# Mutating a minibinder against a CheX-like domain

The binder covered a mixed surface on a chemotaxis phosphatase CheX-like domain-containing protein from Methylophilaceae: a glutamate-rich helix beside a largely nonpolar stretch of β-strand with accessible backbone groups. All structures and effects on binding described here were computed, not measured experimentally.

Target sequence: MSDLSEKDIEVFIEAIGNYFKQATKEAAAIKVAYLAQSAFPMNDYTGKIKVSDGYEGALYFSAPSAMLRHLLTVMKETNQSEENLLDVVGEIANTISGNARKYFGENMVISIPEKIANLSENLAQQARSYAYVIIIKWKHYSASLIVDISRKF

Starting binder, 78 residues: NKLEKMREKYFKIFNKLVKEFKINAKMEFFKIGGLYYFKVSYINEKGELRFAISRAEDVSDEEIREKILEALEIILKQ

Predicted starting complex, target first:
């Protein structure tokens, strides 16, 4: 079992960019990507994708409610209920992981998204190894992608 | 061209910083999806590669210095 490399993390940077360009017609960028052991930045709503088969672990996309409401407005969606904010954060996580899967191959099996409100930023108790943190900037908002994924063999 | 001018500016500031603080780190400059990035990296005492990737923007020298310093601080804490 081995951790993802820095080259693997560049795949997620591209996947994020592809999502935001498609969804908003605006370039979005990462602010910074790095390896962290604890204190993972989490926000109001989180979409979690578990991976299996040739990989194990999870990917978390976490965003503030104001960012998700603004995204819905750009997409011309009028429903801004908490249920729809959870739906959109899960959709973002699913799309980013699906885009990344094109690089990692069919043996990276991804789950349906788990949609979580107010996830504690203290995920260190669940993740005991390093995880990659990618800070995403769109307009004045900051969201995070946490990549806690390893190759099984 | 624009890529080469940005790369040159980032490397000049990076090289000055690592010399000033005696940091044994490397920087790469690259493009993903039409956007520019820099990566700072070093190999720690255990022989493990540590890195941080940051958005490279065409901003003032002082702002570039701050971006590179932030990335260096991240990898040195790992």
């Amino acid at each position: 079992m081995s951790d993802l490399s820095e080259k693997d993390i560049e795949v997620f940077i591209e996947a994020i960019g592809n999502y935001f360009k498609q969804a908003t017609k605006e370039a979005a960028a990462i602010k910074v990507a790095y390896l962290a052991q604890s204190a993972f930045p989490m926000n109001d709503y989180t979409g979690k994708i578990k991976v299996s088969d040739g990989y194990e672990g999870a990917l978390y996309f976490s965003a503030p409610s104001a960012m998700l409401r603004h995204l819905l407005t750009v997409m011309k969606e009028t429903n801004q209920s908490e249920e729809n904010l959870l739906d959109v954060v899960g959709e973002i996580a699913n799309t980013i992981s699906g885009n990344a899967r094109k690089y990692f191959g069919e043996n990276m099996v991804i789950s349906i998204p788990e949609k979580i409100a107010n996830l504690s930023e203290n995920l260190a108790q669940q993740a005991r190894s390093y995880a990659y943190v990618i800070i995403i900037k769109w307009k004045h908002y900051s969201a995070s992608l946490i990549v806690d994924i390893s190759r099984k063999f | 061209n624009k890529l080469e001018k940005m790369r040159e500016k980032y490397f000049k500031i990076f090289n000055k910083l690592v010399k000033e603080f005696k940091i044994n780190a490397k920087m790469e400059f690259f493009k993903i999806g039409g956007l520019y990035y820099f990566k700072v990296s070093y190999i720690n005492e255990k022989g493990e590669l540590r890195f941080a990737i940051s958005r490279a923007e065409d901003v003032s020298d002082e702002e570039i210095r701050e971006k590179i310093l932030e990335a260096l601080e991240i990898i040195l804490k790992q």

On the helix side, binder F30 lay against target E10, binder I32 against E10, I13 and E14, and binder K39 formed a salt bridge with E6. Binder Y37 spanned target I13 and I30. The binder's third strand met the target strand, with I53 and S54 hydrogen-bonding to the backbone of target A33 and K31, respectively.

## Step 1: I32E/F51R

I32E/F51R was predicted to be very damaging, and the starting design was retained. Binder I32, on the first strand, had covered part of the target helix, while F51, on the third, had rested against target E6 and Y132. The variant could not be placed reliably, so its contacts were unknown. Repulsion between the new glutamate and the acidic helix, or loss of nonpolar packing at either position, could have contributed.

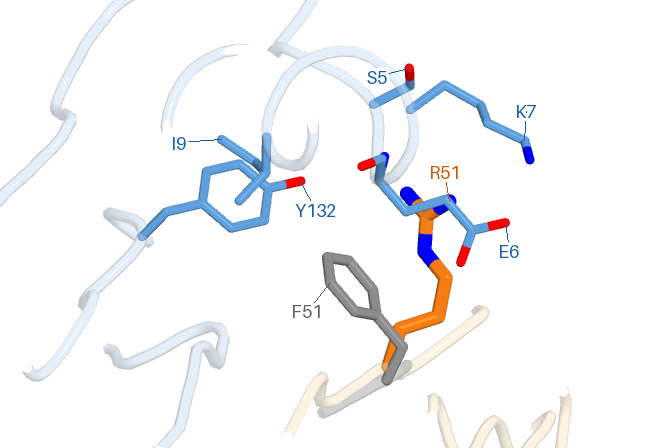
F51R laid onto the earlier design's pose, with the old side chain gray, the new one orange and target residues, including E6 and Y132, blue. Only one of the repeated predictions is pictured each time, with dashes for its possible hydrogen bonds; some don't hold up in repeat predictions, and the text doesn't count them.

## Step 2: L49R/Q78N

Predicted binding improved with L49R/Q78N, and both mutations were carried forward. On the binder's third strand, L49 had only grazed target E6, whereas arginine lay against it and formed a salt bridge. Binder K39 stopped packing against E6, and the shorter terminal N78 lost the hydrogen bond from Q78 to the target L35 backbone. The new charge pair seemed the likelier benefit, although neither mutation was tested alone.

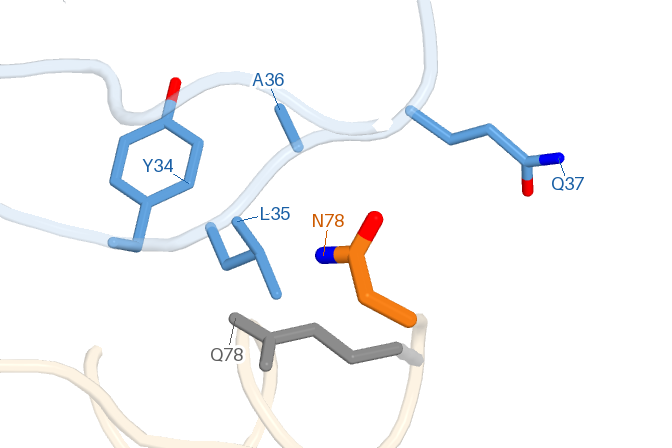
Q78N beside target Y34, L35, A36 and Q37.

## Step 3: R50V/F51M

R50V/F51M greatly underperformed the best design so far in silico and was dropped. These third-strand neighbours had both engaged target tyrosines: R50 hydrogen-bonded to Y130 and lay against it, while F51 touched Y132 as well as E6. No dependable binding arrangement emerged for the variant, leaving the share of each mutation unresolved.

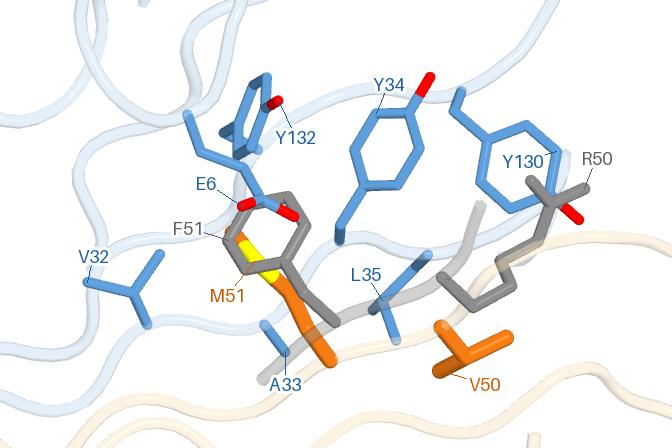
R50V/F51M with target residues including E6, Y130 and Y132.

## Step 4: F51Y

The modelled interaction got weaker with F51Y, so phenylalanine stayed. Tyrosine preserved the contacts with target E6 and Y132 and added a hydrogen bond to Y132, but binder F30 lost its packing against target E10. The new bond may not have repaid that loss and the cost of taking a hydroxyl out of water.

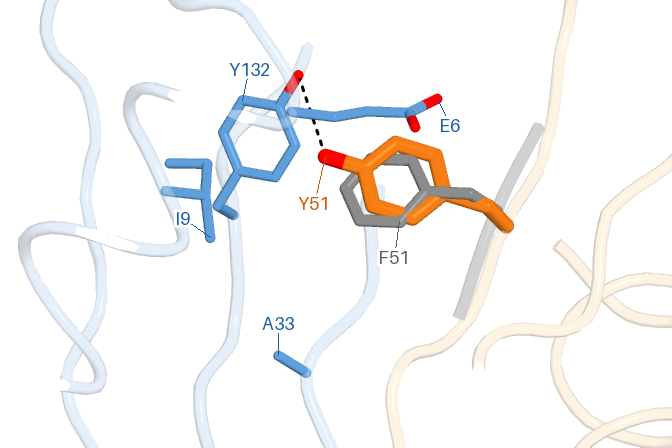
F51Y among target E6, I9, A33 and Y132.

## Step 5: F51I

F51I was predicted to be tolerated, but offered no clear gain and was not adopted. Isoleucine still lay against target E6, although it no longer reached Y132. This suggested that an aromatic ring was dispensable at binder position 51 and that a branched hydrocarbon could serve about as well.

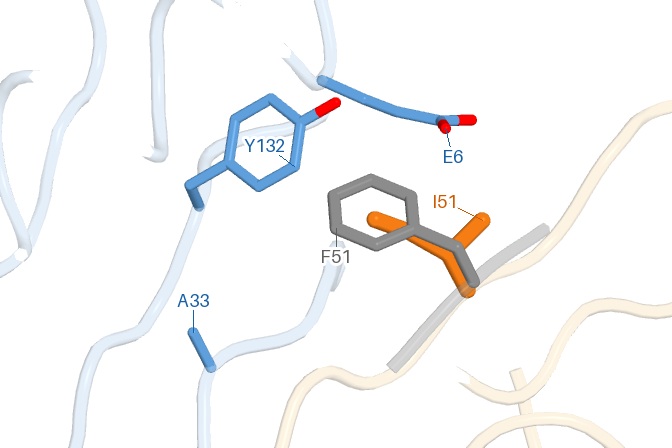
F51I near target E6, A33 and Y132.

## Step 6: A52L/R55M

A52L/R55M was expected to hurt binding and was set aside. In the binder's third strand, leucine turned alanine's glancing contacts into packing against target V32 and Y34. Methionine exchanged arginine's contact with target A29 for packing and a backbone hydrogen bond with K31. Binder Y37 and N78 also gained bonds to the target backbone. However, binder F30 and I32 lost their hold on the helix glutamates, suggesting that gains along the strand came at the helix's expense.

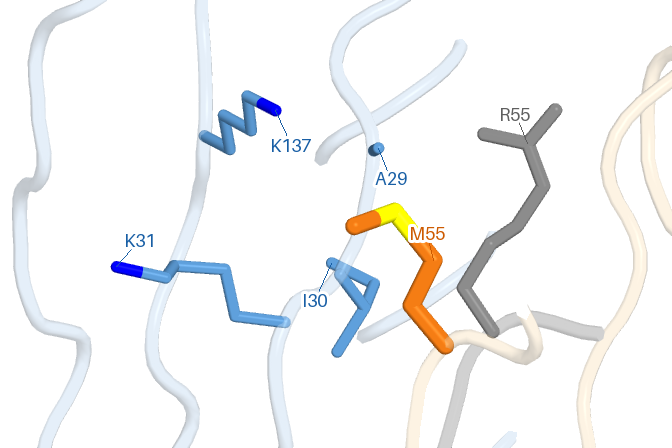
R55M with target A29, I30, K31 and K137.

## Step 7: R49E/F51Y

Predicted binding was reduced by R49E/F51Y, and neither mutation was kept. Reversing the charge at binder position 49 removed the salt bridge to target E6 and left no stable contact. Y51 again hydrogen-bonded to target Y132, while binder F30 and I53 lost packing against E10 and I13, respectively. An acid seemed poorly suited beside E6, but F51Y had already been unfavorable alone, so the cost of R49E was uncertain.

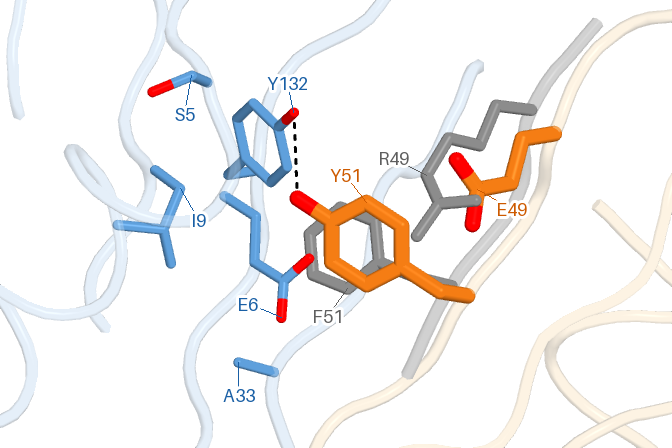
R49E/F51Y with target residues including E6 and Y132.

## Step 8: I32K

I32K underperformed in silico and was discarded. Lysine on the binder's first strand stayed against target E10 and E14 and formed a salt bridge with E14, but gave up isoleucine's contact with I13. That nonpolar contact was plausibly worth more than a charge pair competing with water.

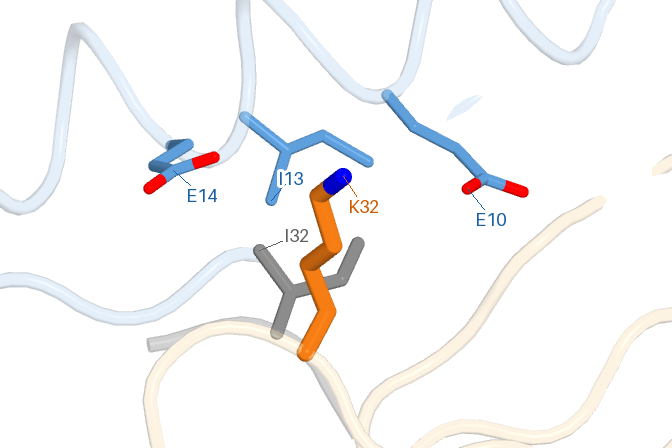
I32K facing target E10, I13 and E14.

## Step 9: E70K

E70K weakened the modelled interaction, so glutamate was retained. Binder E70, on the second helix, had lightly touched target K31, whereas lysine found no lasting partner. So small a contact change explained little, though replacing attraction to K31 with repulsion could have mattered at a distance.

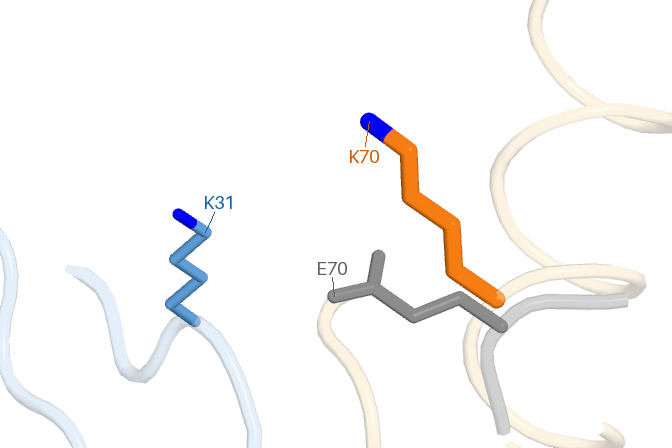
E70K and target K31.

## Step 10: F51K

Predicted binding fell sharply with F51K, which was rejected. Lysine lost the ring's contact with target Y132, formed a salt bridge with E6, and gained packing and a backbone hydrogen bond with target L35. Meanwhile, binder R49 lost its interactions with E6, and Y37 came away from target I13. The new charge appeared to displace an existing partner of E6 while sacrificing nonpolar packing.

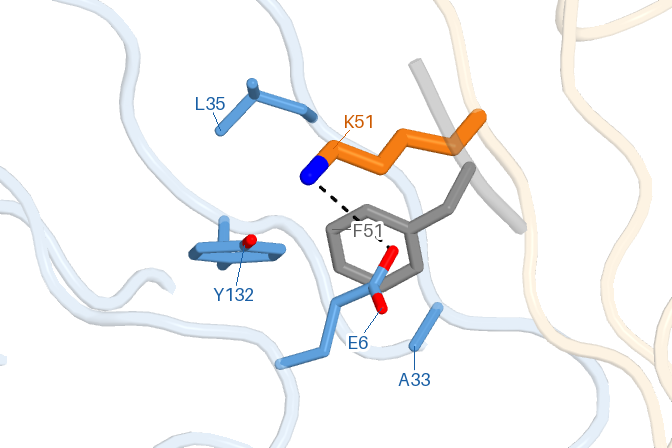
F51K among target E6, A33, L35 and Y132.

## Step 11: A52Q

A52Q was predicted to be severely damaging, and alanine stayed. Binder A52 had only skimmed target V32, A33 and Y34. Glutamine pressed against V32, but binder S54 lost its hydrogen bond to the target K31 backbone, and binder I74 lost its packing against Y34. The longer, polar side chain may have wedged apart surfaces that had fitted closely.

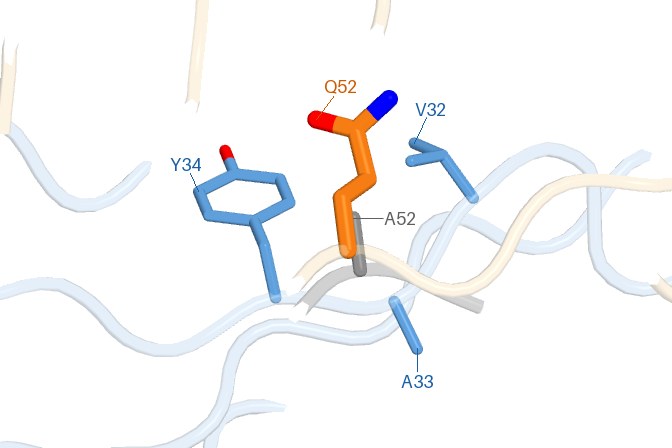
A52Q opposite target V32, A33 and Y34.

## Step 12: R55S

R55S made the modelled interaction much stronger and joined L49R/Q78N in the best design so far. Arginine, on the binder's third strand, had rested against target A29. Serine contacted both A29 and I30, and hydrogen-bonded to the I30 backbone through its own backbone and its hydroxyl. Binder S54 also bonded to that backbone, and K39 gained a salt bridge with target E10, although R50 let go of target Y130. The small polar residue probably let the strands pair more closely.

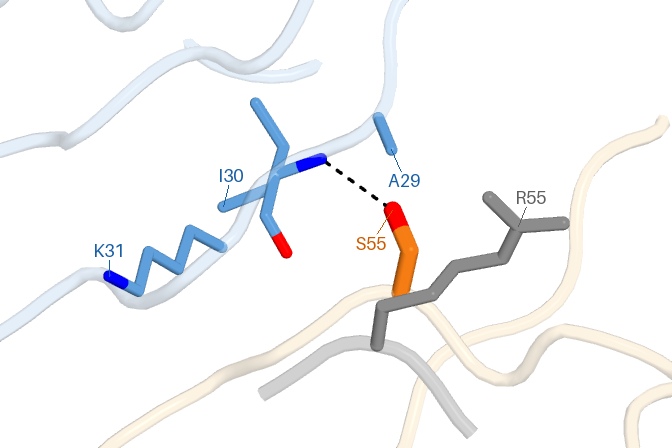
R55S alongside target A29, I30 and K31.

## Step 13: L35A/N78Y

Predicted binding was essentially unchanged by L35A/N78Y, and the pair was not carried forward. Shortening binder L35, on the second strand, removed a marginal contact with target A27. At the binder's terminus, tyrosine settled against target Y34, which asparagine had only brushed. Either both changes mattered little or their effects cancelled.

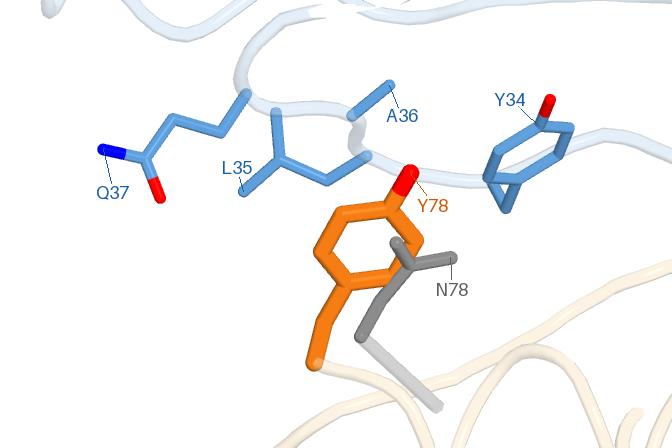
N78Y beside target Y34, L35, A36 and Q37.

## Step 14: Y37I/I74W

Y37I/I74W was expected to hurt binding greatly and was dropped. Binder Y37 had reached from the second strand to target I13 and I30, which isoleucine scarcely touched. On the second helix, tryptophan contacted target V32 and Y34, just as I74 had. Binder L35 gained packing against target G17 and I30, but I32 lost I13. Uncovering I13 was a plausible cause, though the bulk of tryptophan could also have contributed.

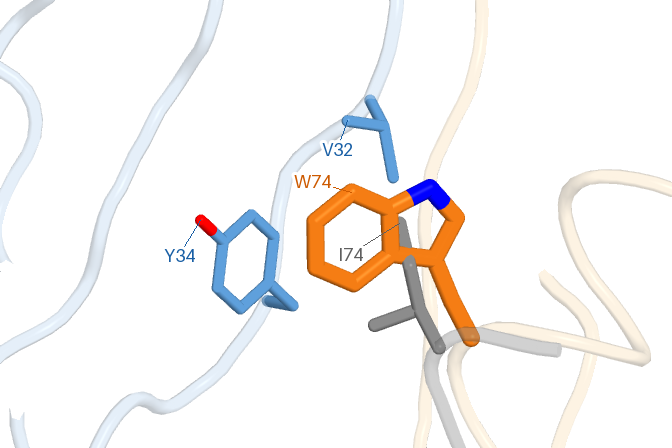
I74W with target V32 and Y34.

## Step 15: S54I

S54I reduced predicted binding, so serine remained. Its hydroxyl had linked the binder's third strand to the backbone of target I30 and K31. Isoleucine instead lay against K31 and V32, and binder F51 gained contact with target Y34. The added packing apparently did not compensate for depriving backbone groups of a hydrogen-bond partner.

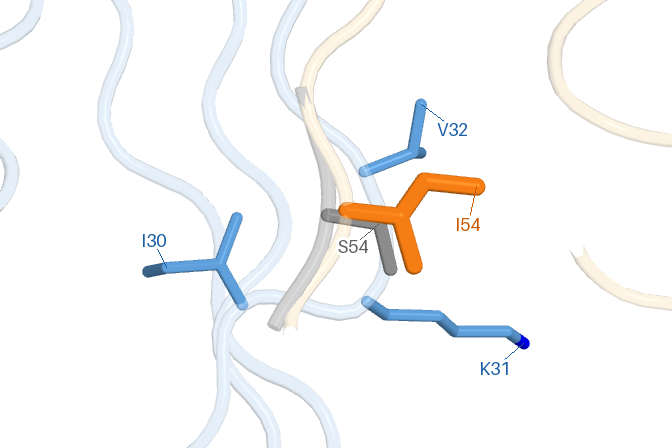
S54I alongside target I30, K31 and V32.

## Step 16: I32R/A52S

I32R/A52S roughly matched the best design so far in silico and did not replace it. Arginine traded isoleucine's packing against target I13 and E14 for salt bridges with E10 and E14, while serine touched the target strand as lightly as alanine had. Binder Y37 and S54 lost contacts with target I30. Pairing with both glutamates may have offset the losses better than lysine did in step 8, but A52S and the intervening R55S clouded that comparison.

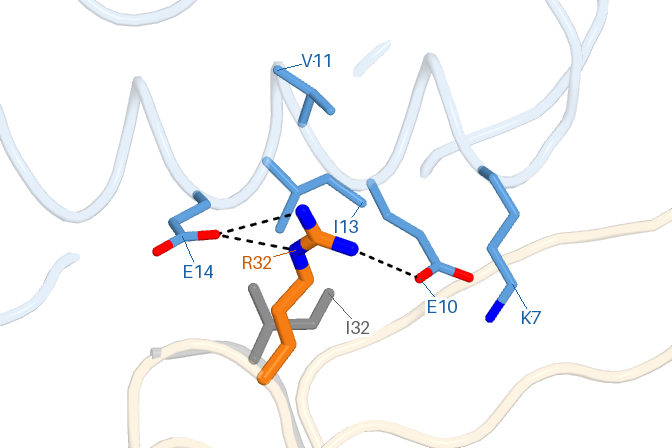
I32R with target residues including E10, I13 and E14.

## Step 17: A52V/S54Y

The modelled interaction got much weaker with A52V/S54Y, and neither mutation was retained. Valine, like alanine, made only light contact, while tyrosine replaced serine's hydrogen bonds with packing against target K31 and V32. Neighbouring binder S55 lost its contact with target A29 and its bonds to I30, pairing with the K31 backbone instead. Despite new packing by binder K39 and R50, the added bulk seemed to upset the strand pairing gained in step 12.

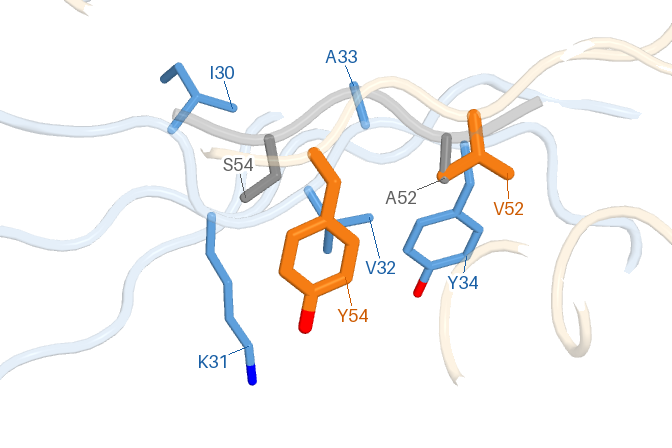
A52V/S54Y opposite target residues I30 through Y34.

## Step 18: L35D

L35D was predicted to be tolerated, with too little change to be adopted. Aspartate on the binder's second strand exchanged leucine's faint contact with target A27 for a salt bridge with K21. At this peripheral position, competition from water may have left the charge pair with little net value.

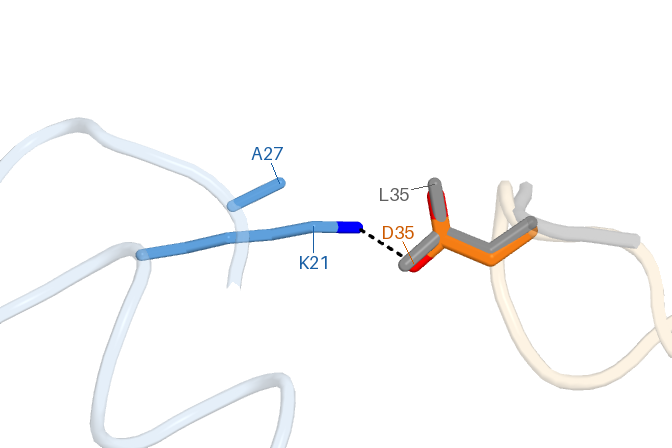
L35D near target K21 and A27.

## The final design: L49R/R55S/Q78N

The best design overall combined the mutations from steps 2 and 12. It far outperformed the starting binder in silico, and its interface was predicted with confidence.

Final sequence: NKLEKMREKYFKIFNKLVKEFKINAKMEFFKIGGLYYFKVSYINEKGERRFAISSAEDVSDEEIREKILEALEIILKN

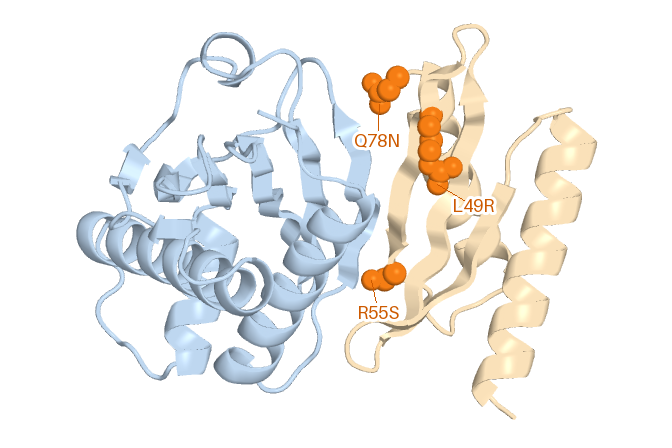
The final complex, with the target pale blue, the binder pale orange and the side chains changed by L49R/R55S/Q78N as orange spheres.

The predictions favored a binder whose third strand paired closely with the target strand. Binder I53 supplied a backbone bond to target A33, and small hydroxyl-bearing residues at 54 and 55 engaged the backbone around target I30 and K31. Alanine suited binder position 52, and serine was tolerated alongside I32R. Every variant with a larger residue at 52 or 54 had weaker predicted binding.

Around this pairing, the models favored nonpolar cover: binder I32, Y37 and I53 over target I13, binder I74 against target V32 and Y34, and binder F30 against target E10. Phenylalanine or isoleucine suited position 51. Complementary charges completed the interface, with binder R49 facing target E6, K39 bridging E6 and E10, and binder E70 paired with target K31. Binder positions 35 and 78 appeared permissive. The predictions argued against lysine at 32, 51 or 70, tyrosine at 51, and bulk that disturbed the strand pairing, even where such mutations created new contacts.